Designing a nanobody against an Actinoplanes PCC domain-containing protein

An aspartate in a loop just beyond a short helical stretch marked this site on the target, a PCC domain-containing protein from Actinoplanes. The binder was a 126-residue nanobody. All structures and binding changes here were computed predictions rather than experimental observations.

Target sequence: MDIESDGSRIFVRVDRGEDVVATVRLAVERLDLSAAVVTSGVGMVQAAELGSAAGGGKRSFPGLLDLSSLSGSVLRRHGTQVARLQAVLNDARNRTVGGRLIAARCHGVVGVLLAAVDLSMDVSEPPR

Starting nanobody: QVQLVESGGGLVQAGDSLRLSCAASGRTSSVYSMGWFRQALGKEREFVAVIGGRSGSTYYTDSVKGRFTISRDNAKNTVYLQMNSLKPEDTAVYYCARMLIQREPGGPRILNVDYWGQGTQVTVSS

Numbering runs sequentially along each chain, not by an antibody scheme. The aspartate, target D32, initially took hydrogen bonds from binder G53, R54 and S55 in CDR2. In CDR3, R103 met target E29 and R30, while L100 lay against target I10 and L31. In CDR1, V31 and Y32 covered target A116 to D118. Each step made substitutions in the incumbent, the best design so far.

The first step combined R54->K, S55->Y and R103->Y, and predicted binding fell far below the incumbent's. No reliable pose emerged. The tyrosines removed the serine hydroxyl at target D32 and the charge paired with target E29, plausible costs that could not be separated from the lysine's effect.

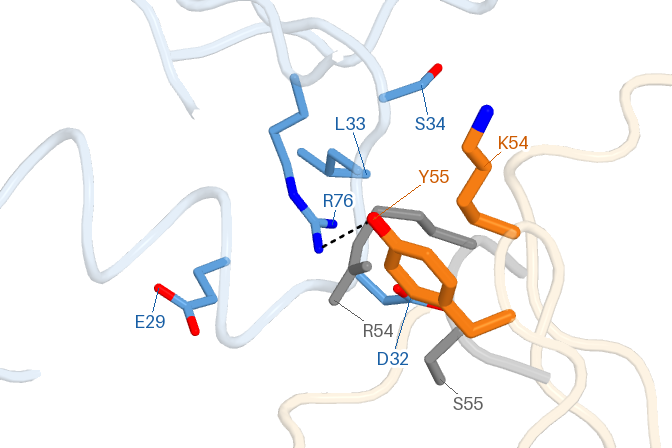
R54->K and S55->Y near target E29, D32 and R76, with old side chains gray, new ones orange and target residues blue. The close-ups each come from a single predicted structure, whose polar contacts are dashed; the text follows the consensus of the predictions, so the two can differ.

Introducing S30->N in CDR1 and R109->H in CDR3 gave looser predicted binding. The serine had only grazed target D118, and the arginine target D2 and I3. With the variant's placement uncertain, these faint contacts explained little.

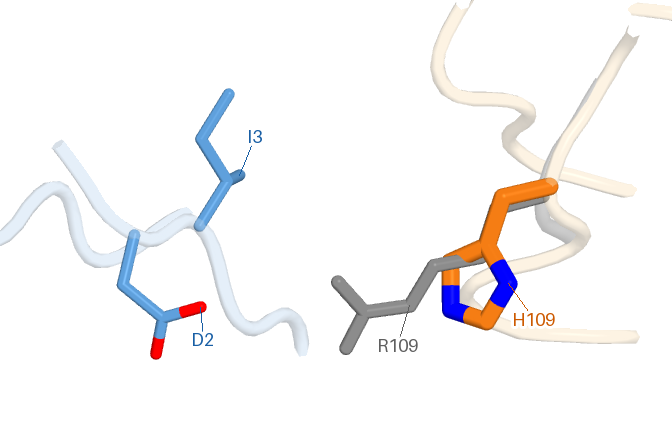
R109->H beside target D2 and I3.

G56->S in CDR2 made the binder inferior to the incumbent in predicted binding. Glycine had brushed target D32, whereas serine held no lasting contact. The loop may have needed a backbone shape that glycine adopts more easily.

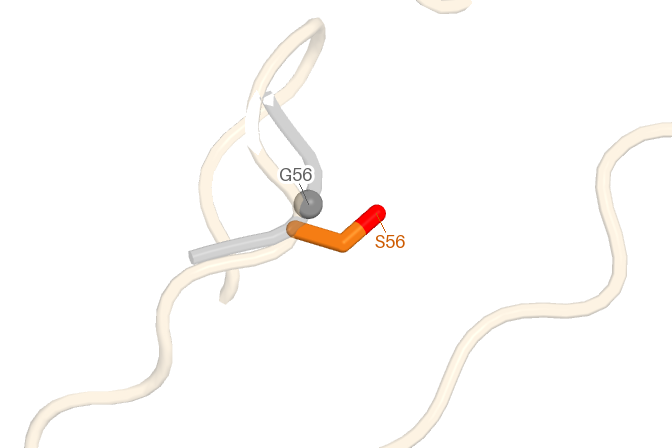
G56->S, with no target residue close enough to draw.

Benchmarked against the incumbent, T28->F with R109->G ranked far lower for predicted binding. T28 in CDR1 had skirted target D118, and R109 target D2 and I3. The variant could not be placed reliably, leaving open whether the bulky ring or the flexible glycine mattered.

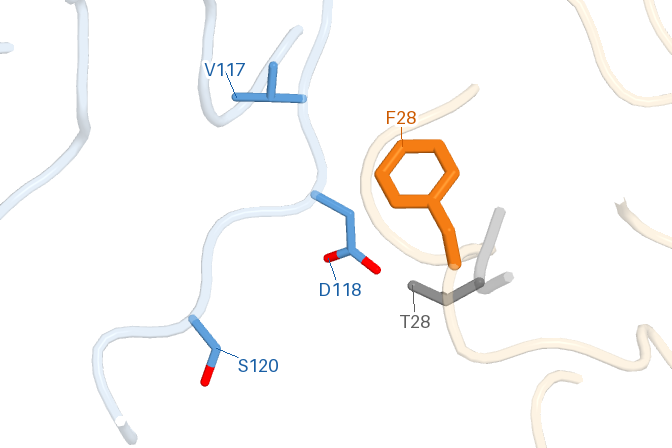
T28->F near target V117, D118 and S120.

Once R54->A and R103->K were in the sequence, predicted affinity was higher, and both were carried forward. Alanine gave up the salt bridges to target E29 and D32 but kept a backbone hydrogen bond to D32 and its packing, without placing a positive charge beside target R76. K103 bridged both acids, where R103 had bridged only E29. Relieved repulsion and better charge pairing could each have contributed.

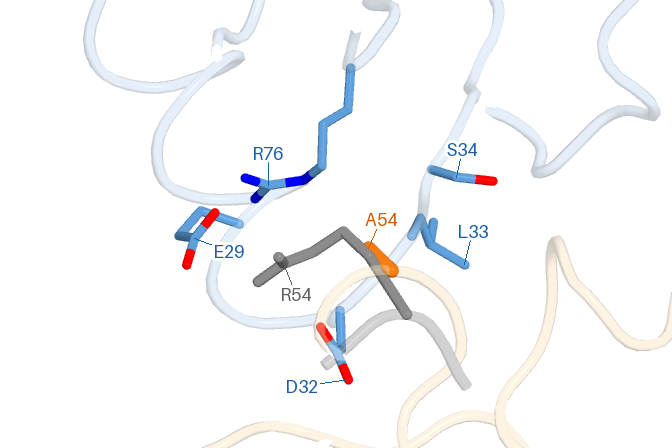
R54->A among target E29, D32, L33, S34 and R76.

Binding was next examined for Y32->H, S55->P and G56->D together, and the result was a large predicted loss. No dependable pose was found. Y32 had rested on target A116. Proline removed the groups with which S55 could donate hydrogen bonds to target D32, and D56 put an acid near that acid, although neither was isolated.

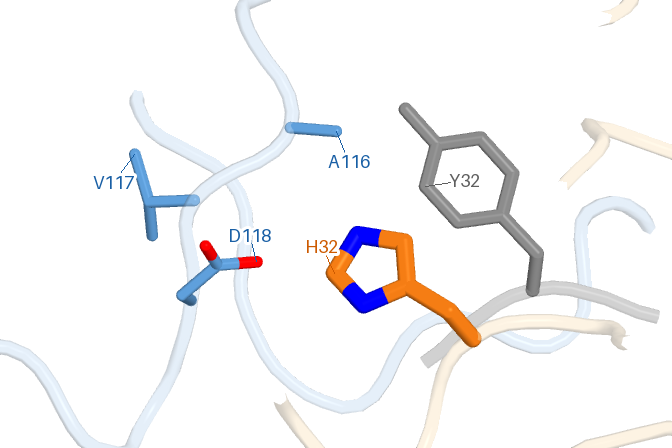
Y32->H beside target A116, V117 and D118.

With G53->S introduced, modelled binding tightened, giving a new incumbent. Serine kept glycine's backbone hydrogen bond to target D32 and added one from its hydroxyl to that residue's backbone, while binder A54 shifted its own bonding to D32. A small donor apparently suited this close approach.

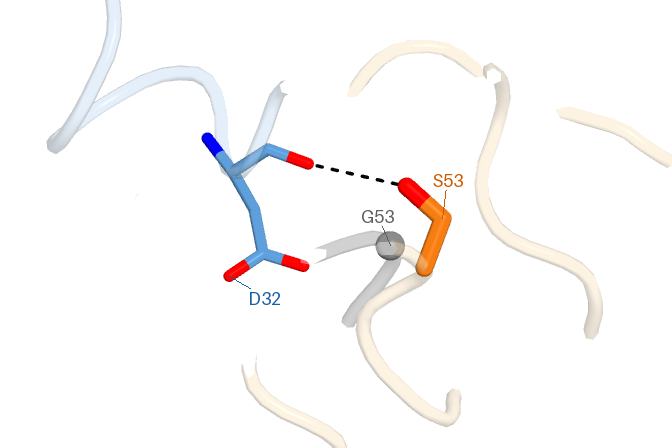
G53->S beside target D32.

L111->G in CDR3 left the binder far inferior in predicted binding. Leucine had lightly touched target I3, S5 and L31, and the variant had no trustworthy pose. Such light contact hardly explained the loss, so leucine may also have supported its own loop.

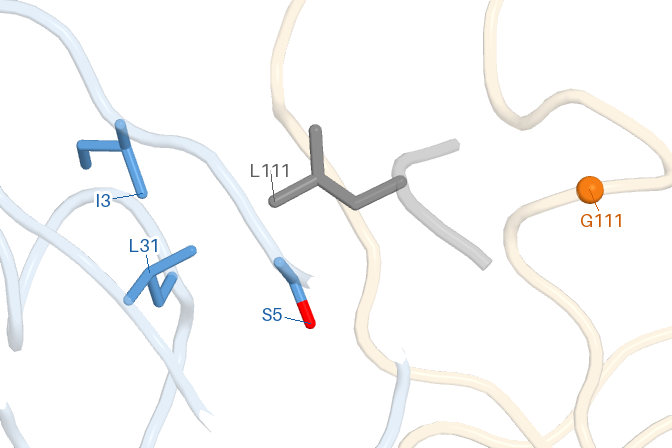
L111->G near target I3, S5 and L31, with the variant laid onto the earlier pose.

Against the incumbent, Y32->R ranked about equally for predicted binding, and tyrosine stayed. Arginine preserved the hydrogen bond that tyrosine now made to the backbone of target G7, but lost the packing on target L33 and A116. The ring's packing therefore seemed dispensable.

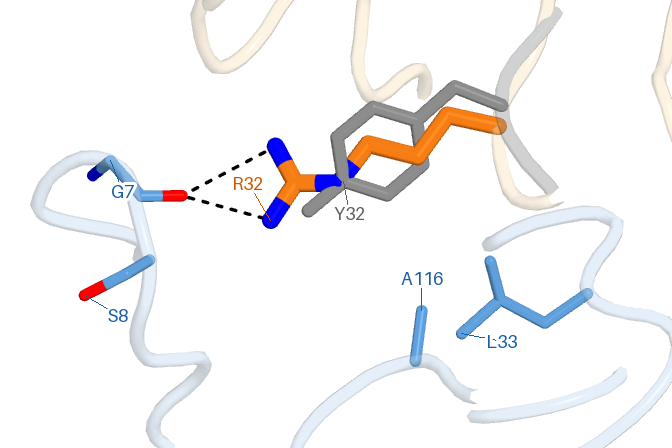
Y32->R near target G7, S8, L33 and A116.

Once G52->Y was in CDR2, predicted affinity was much lower. The ring pressed on target D32, which glycine had scarcely reached, and binder S29 and S30 gained hydrogen bonds around target D118. However, S53 lost its bond to the D32 backbone, and binder V31 and Y32 left target V117 and A116. The bulk probably displaced the binder.

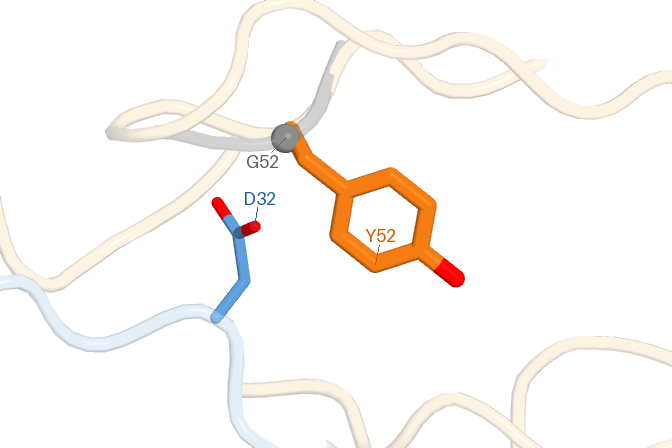
G52->Y beside target D32.

For S53->G, Q102->E and K103->R together, the computed result was a loss of binding relative to the incumbent. E102 stayed against target I3 and gained a salt bridge to target R30. Yet G53 lacked the hydroxyl bond to target D32, and R103 no longer formed a salt bridge with that residue. The reversions may have outweighed the new pair, whose own value remained unknown.

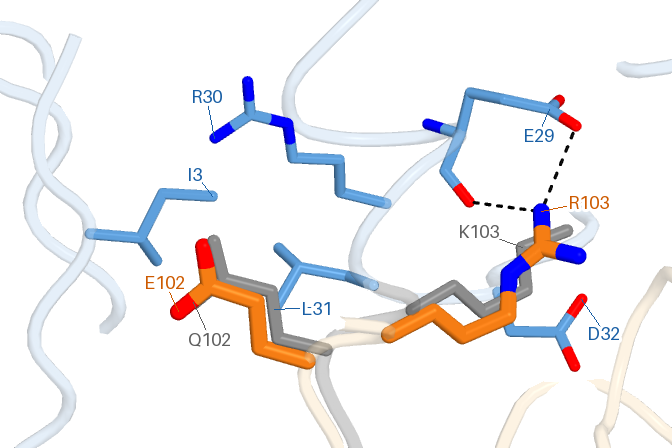
K103->R and Q102->E among target I3, E29, R30, L31 and D32.

Introducing S29->Y in CDR1 loosened predicted binding. Serine had been at the fringe of target D118, and tyrosine found no stable partner. The contacts offered no clear reason for the decline.

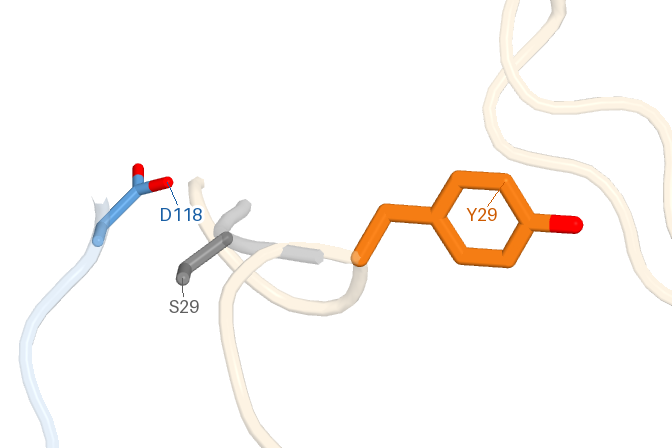
S29->Y near target D118.

I101->W in CDR3 made the binder far inferior in modelled binding. Isoleucine had only skimmed target R30 and L31, whereas tryptophan lay against target D32. Binder L100 came off target L31, binder Y32 came off A116, and S53 lost its bond to the D32 backbone. The new side chain seemed to disturb its neighbours' fit.

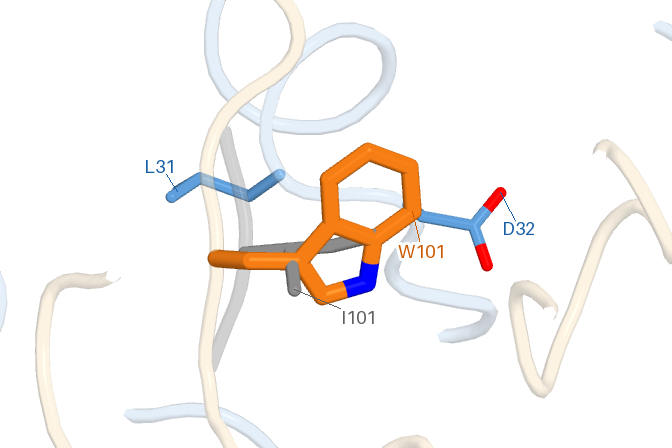
I101->W beside target L31 and D32.

Benchmarked against the incumbent, S30->R ranked higher for predicted binding and replaced it. Serine had made no persistent contact, while arginine just reached target D118, and binder A54 regained backbone pairing with target D32 and contact with R76. Attraction to the acidic D118 was plausible, although no salt bridge appeared.

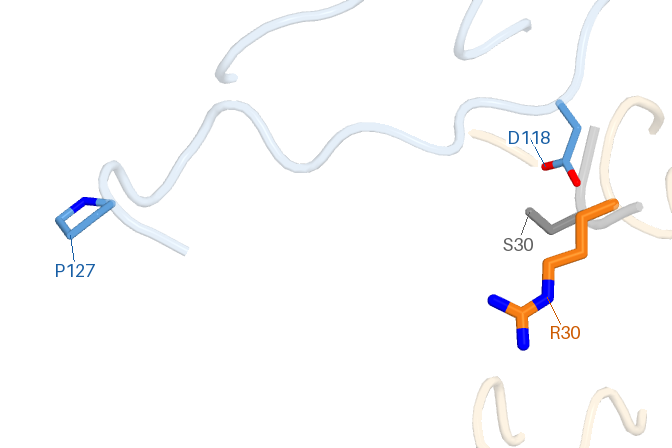
S30->R near target D118 and P127.

With I101->M in the sequence, expected affinity was much lower. Isoleucine now sat against target D32, but methionine only grazed it and target R30 and L31. Binder Y32 also lost its hold on target G7 and L33. Together with the tryptophan result, this suggested that isoleucine's compact, branched shape helped set the loop.

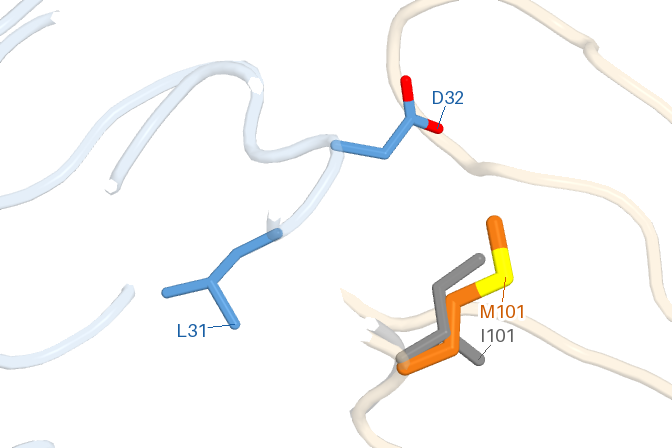
I101->M beside target L31 and D32.

Binding was then examined for S57->F, L100->F and P108->V, and the result was a predicted gain, so all were kept. F100 retained leucine's contact with target I10 and exchanged L31 for S8, L33 and A116, a largely nonpolar patch suited to a ring. Binder Y32 withdrew from that area, and N112 reached target S5. F57 in CDR2 merely brushed target D32, and position 108 in CDR3 stayed out of contact. F100 was the likeliest contributor, though untested alone.

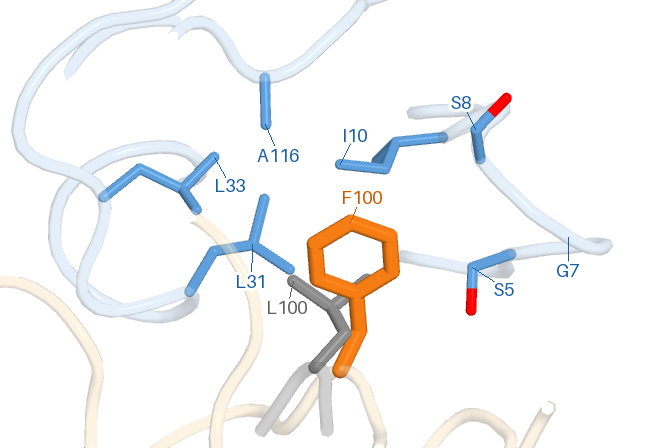
L100->F among target S5, G7, S8, I10, L31, L33 and A116.

Introducing R30->D and R109->N gave far looser predicted binding. Binder R30 had by now settled against target D118, whereas aspartate made a backbone hydrogen bond to target S34 instead. N109 lost arginine's bond to the backbone of target I3, and F100 slipped off target L33. Charge repulsion and shorter reach could both have shifted the binder.

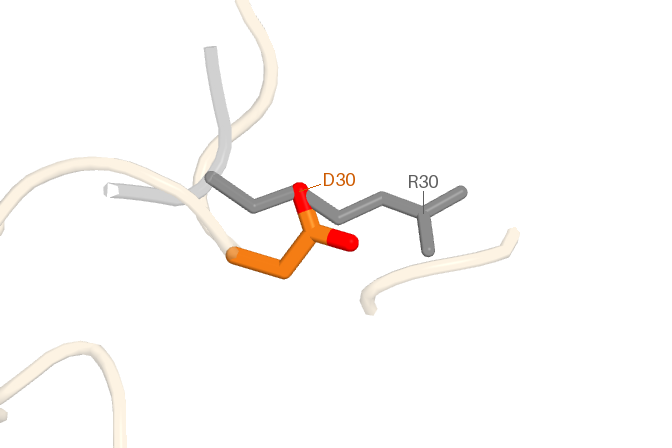
R30->D with the old binder laid onto the new pose and no target residue close enough to draw.

S53->L with S55->R made the binder inferior to the incumbent in predicted binding. R55 formed salt bridges with target E29 and D32 but approached target R76, much as R54 once had. L53 lost contact, and the hydrogen bonds from positions 53 to 55 to D32 disappeared. A new backbone bond from F57 to D32 and the salt bridges apparently did not compensate.

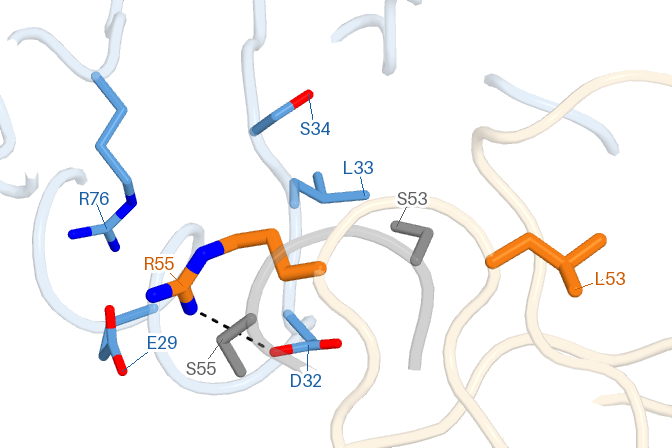
S55->R and S53->L near target E29, D32, L33, S34 and R76.

The best design overall carried S30->R, G53->S, R54->A, S57->F, L100->F, R103->K and P108->V. It was predicted to bind far better than the start, with a confidently modelled interface.

Final nanobody: QVQLVESGGGLVQAGDSLRLSCAASGRTSRVYSMGWFRQALGKEREFVAVIGSASGFTYYTDSVKGRFTISRDNAKNTVYLQMNSLKPEDTAVYYCARMFIQKEPGGVRILNVDYWGQGTQVTVSS

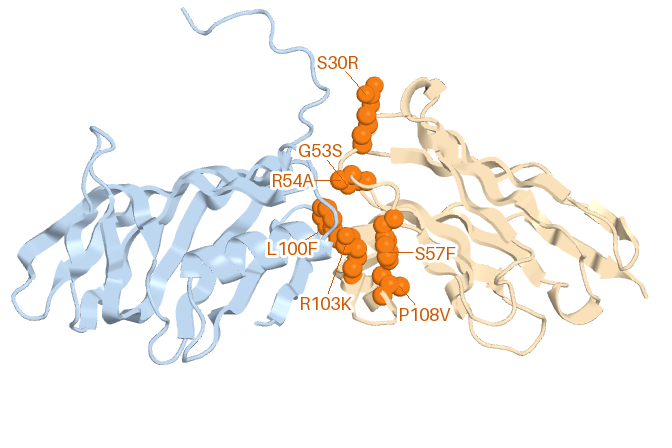
The whole final complex, with the target pale blue, the binder pale orange and side chains that differ from the start as orange spheres.

The predictions favored a binder built around target D32, with small residues at S53, A54 and S55 supplying backbone and hydroxyl hydrogen bonds, and K103 pairing with both D32 and E29. They favored nonpolar cover from F100 over target I10, L33 and A116, and from V31 over A116 to D118. At the edges, the preferred binder residues were R30 near target D118, R109 and L111 at target I3, and the polar Q102 and N112 at target I3 and S5.

The predictions argued against replacing binder G52, G56, I101 or L111 with the residues tried, and against a large ring at 29, despite the light contacts at these positions. Less certainly, since the substitutions came in groups, they disfavored a positive charge beside target R76, an acid near target D118, and losing binder S55 or R109. Above all, they favored keeping the close hydrogen bonding around target D32 over adding bulk or salt bridges at its expense.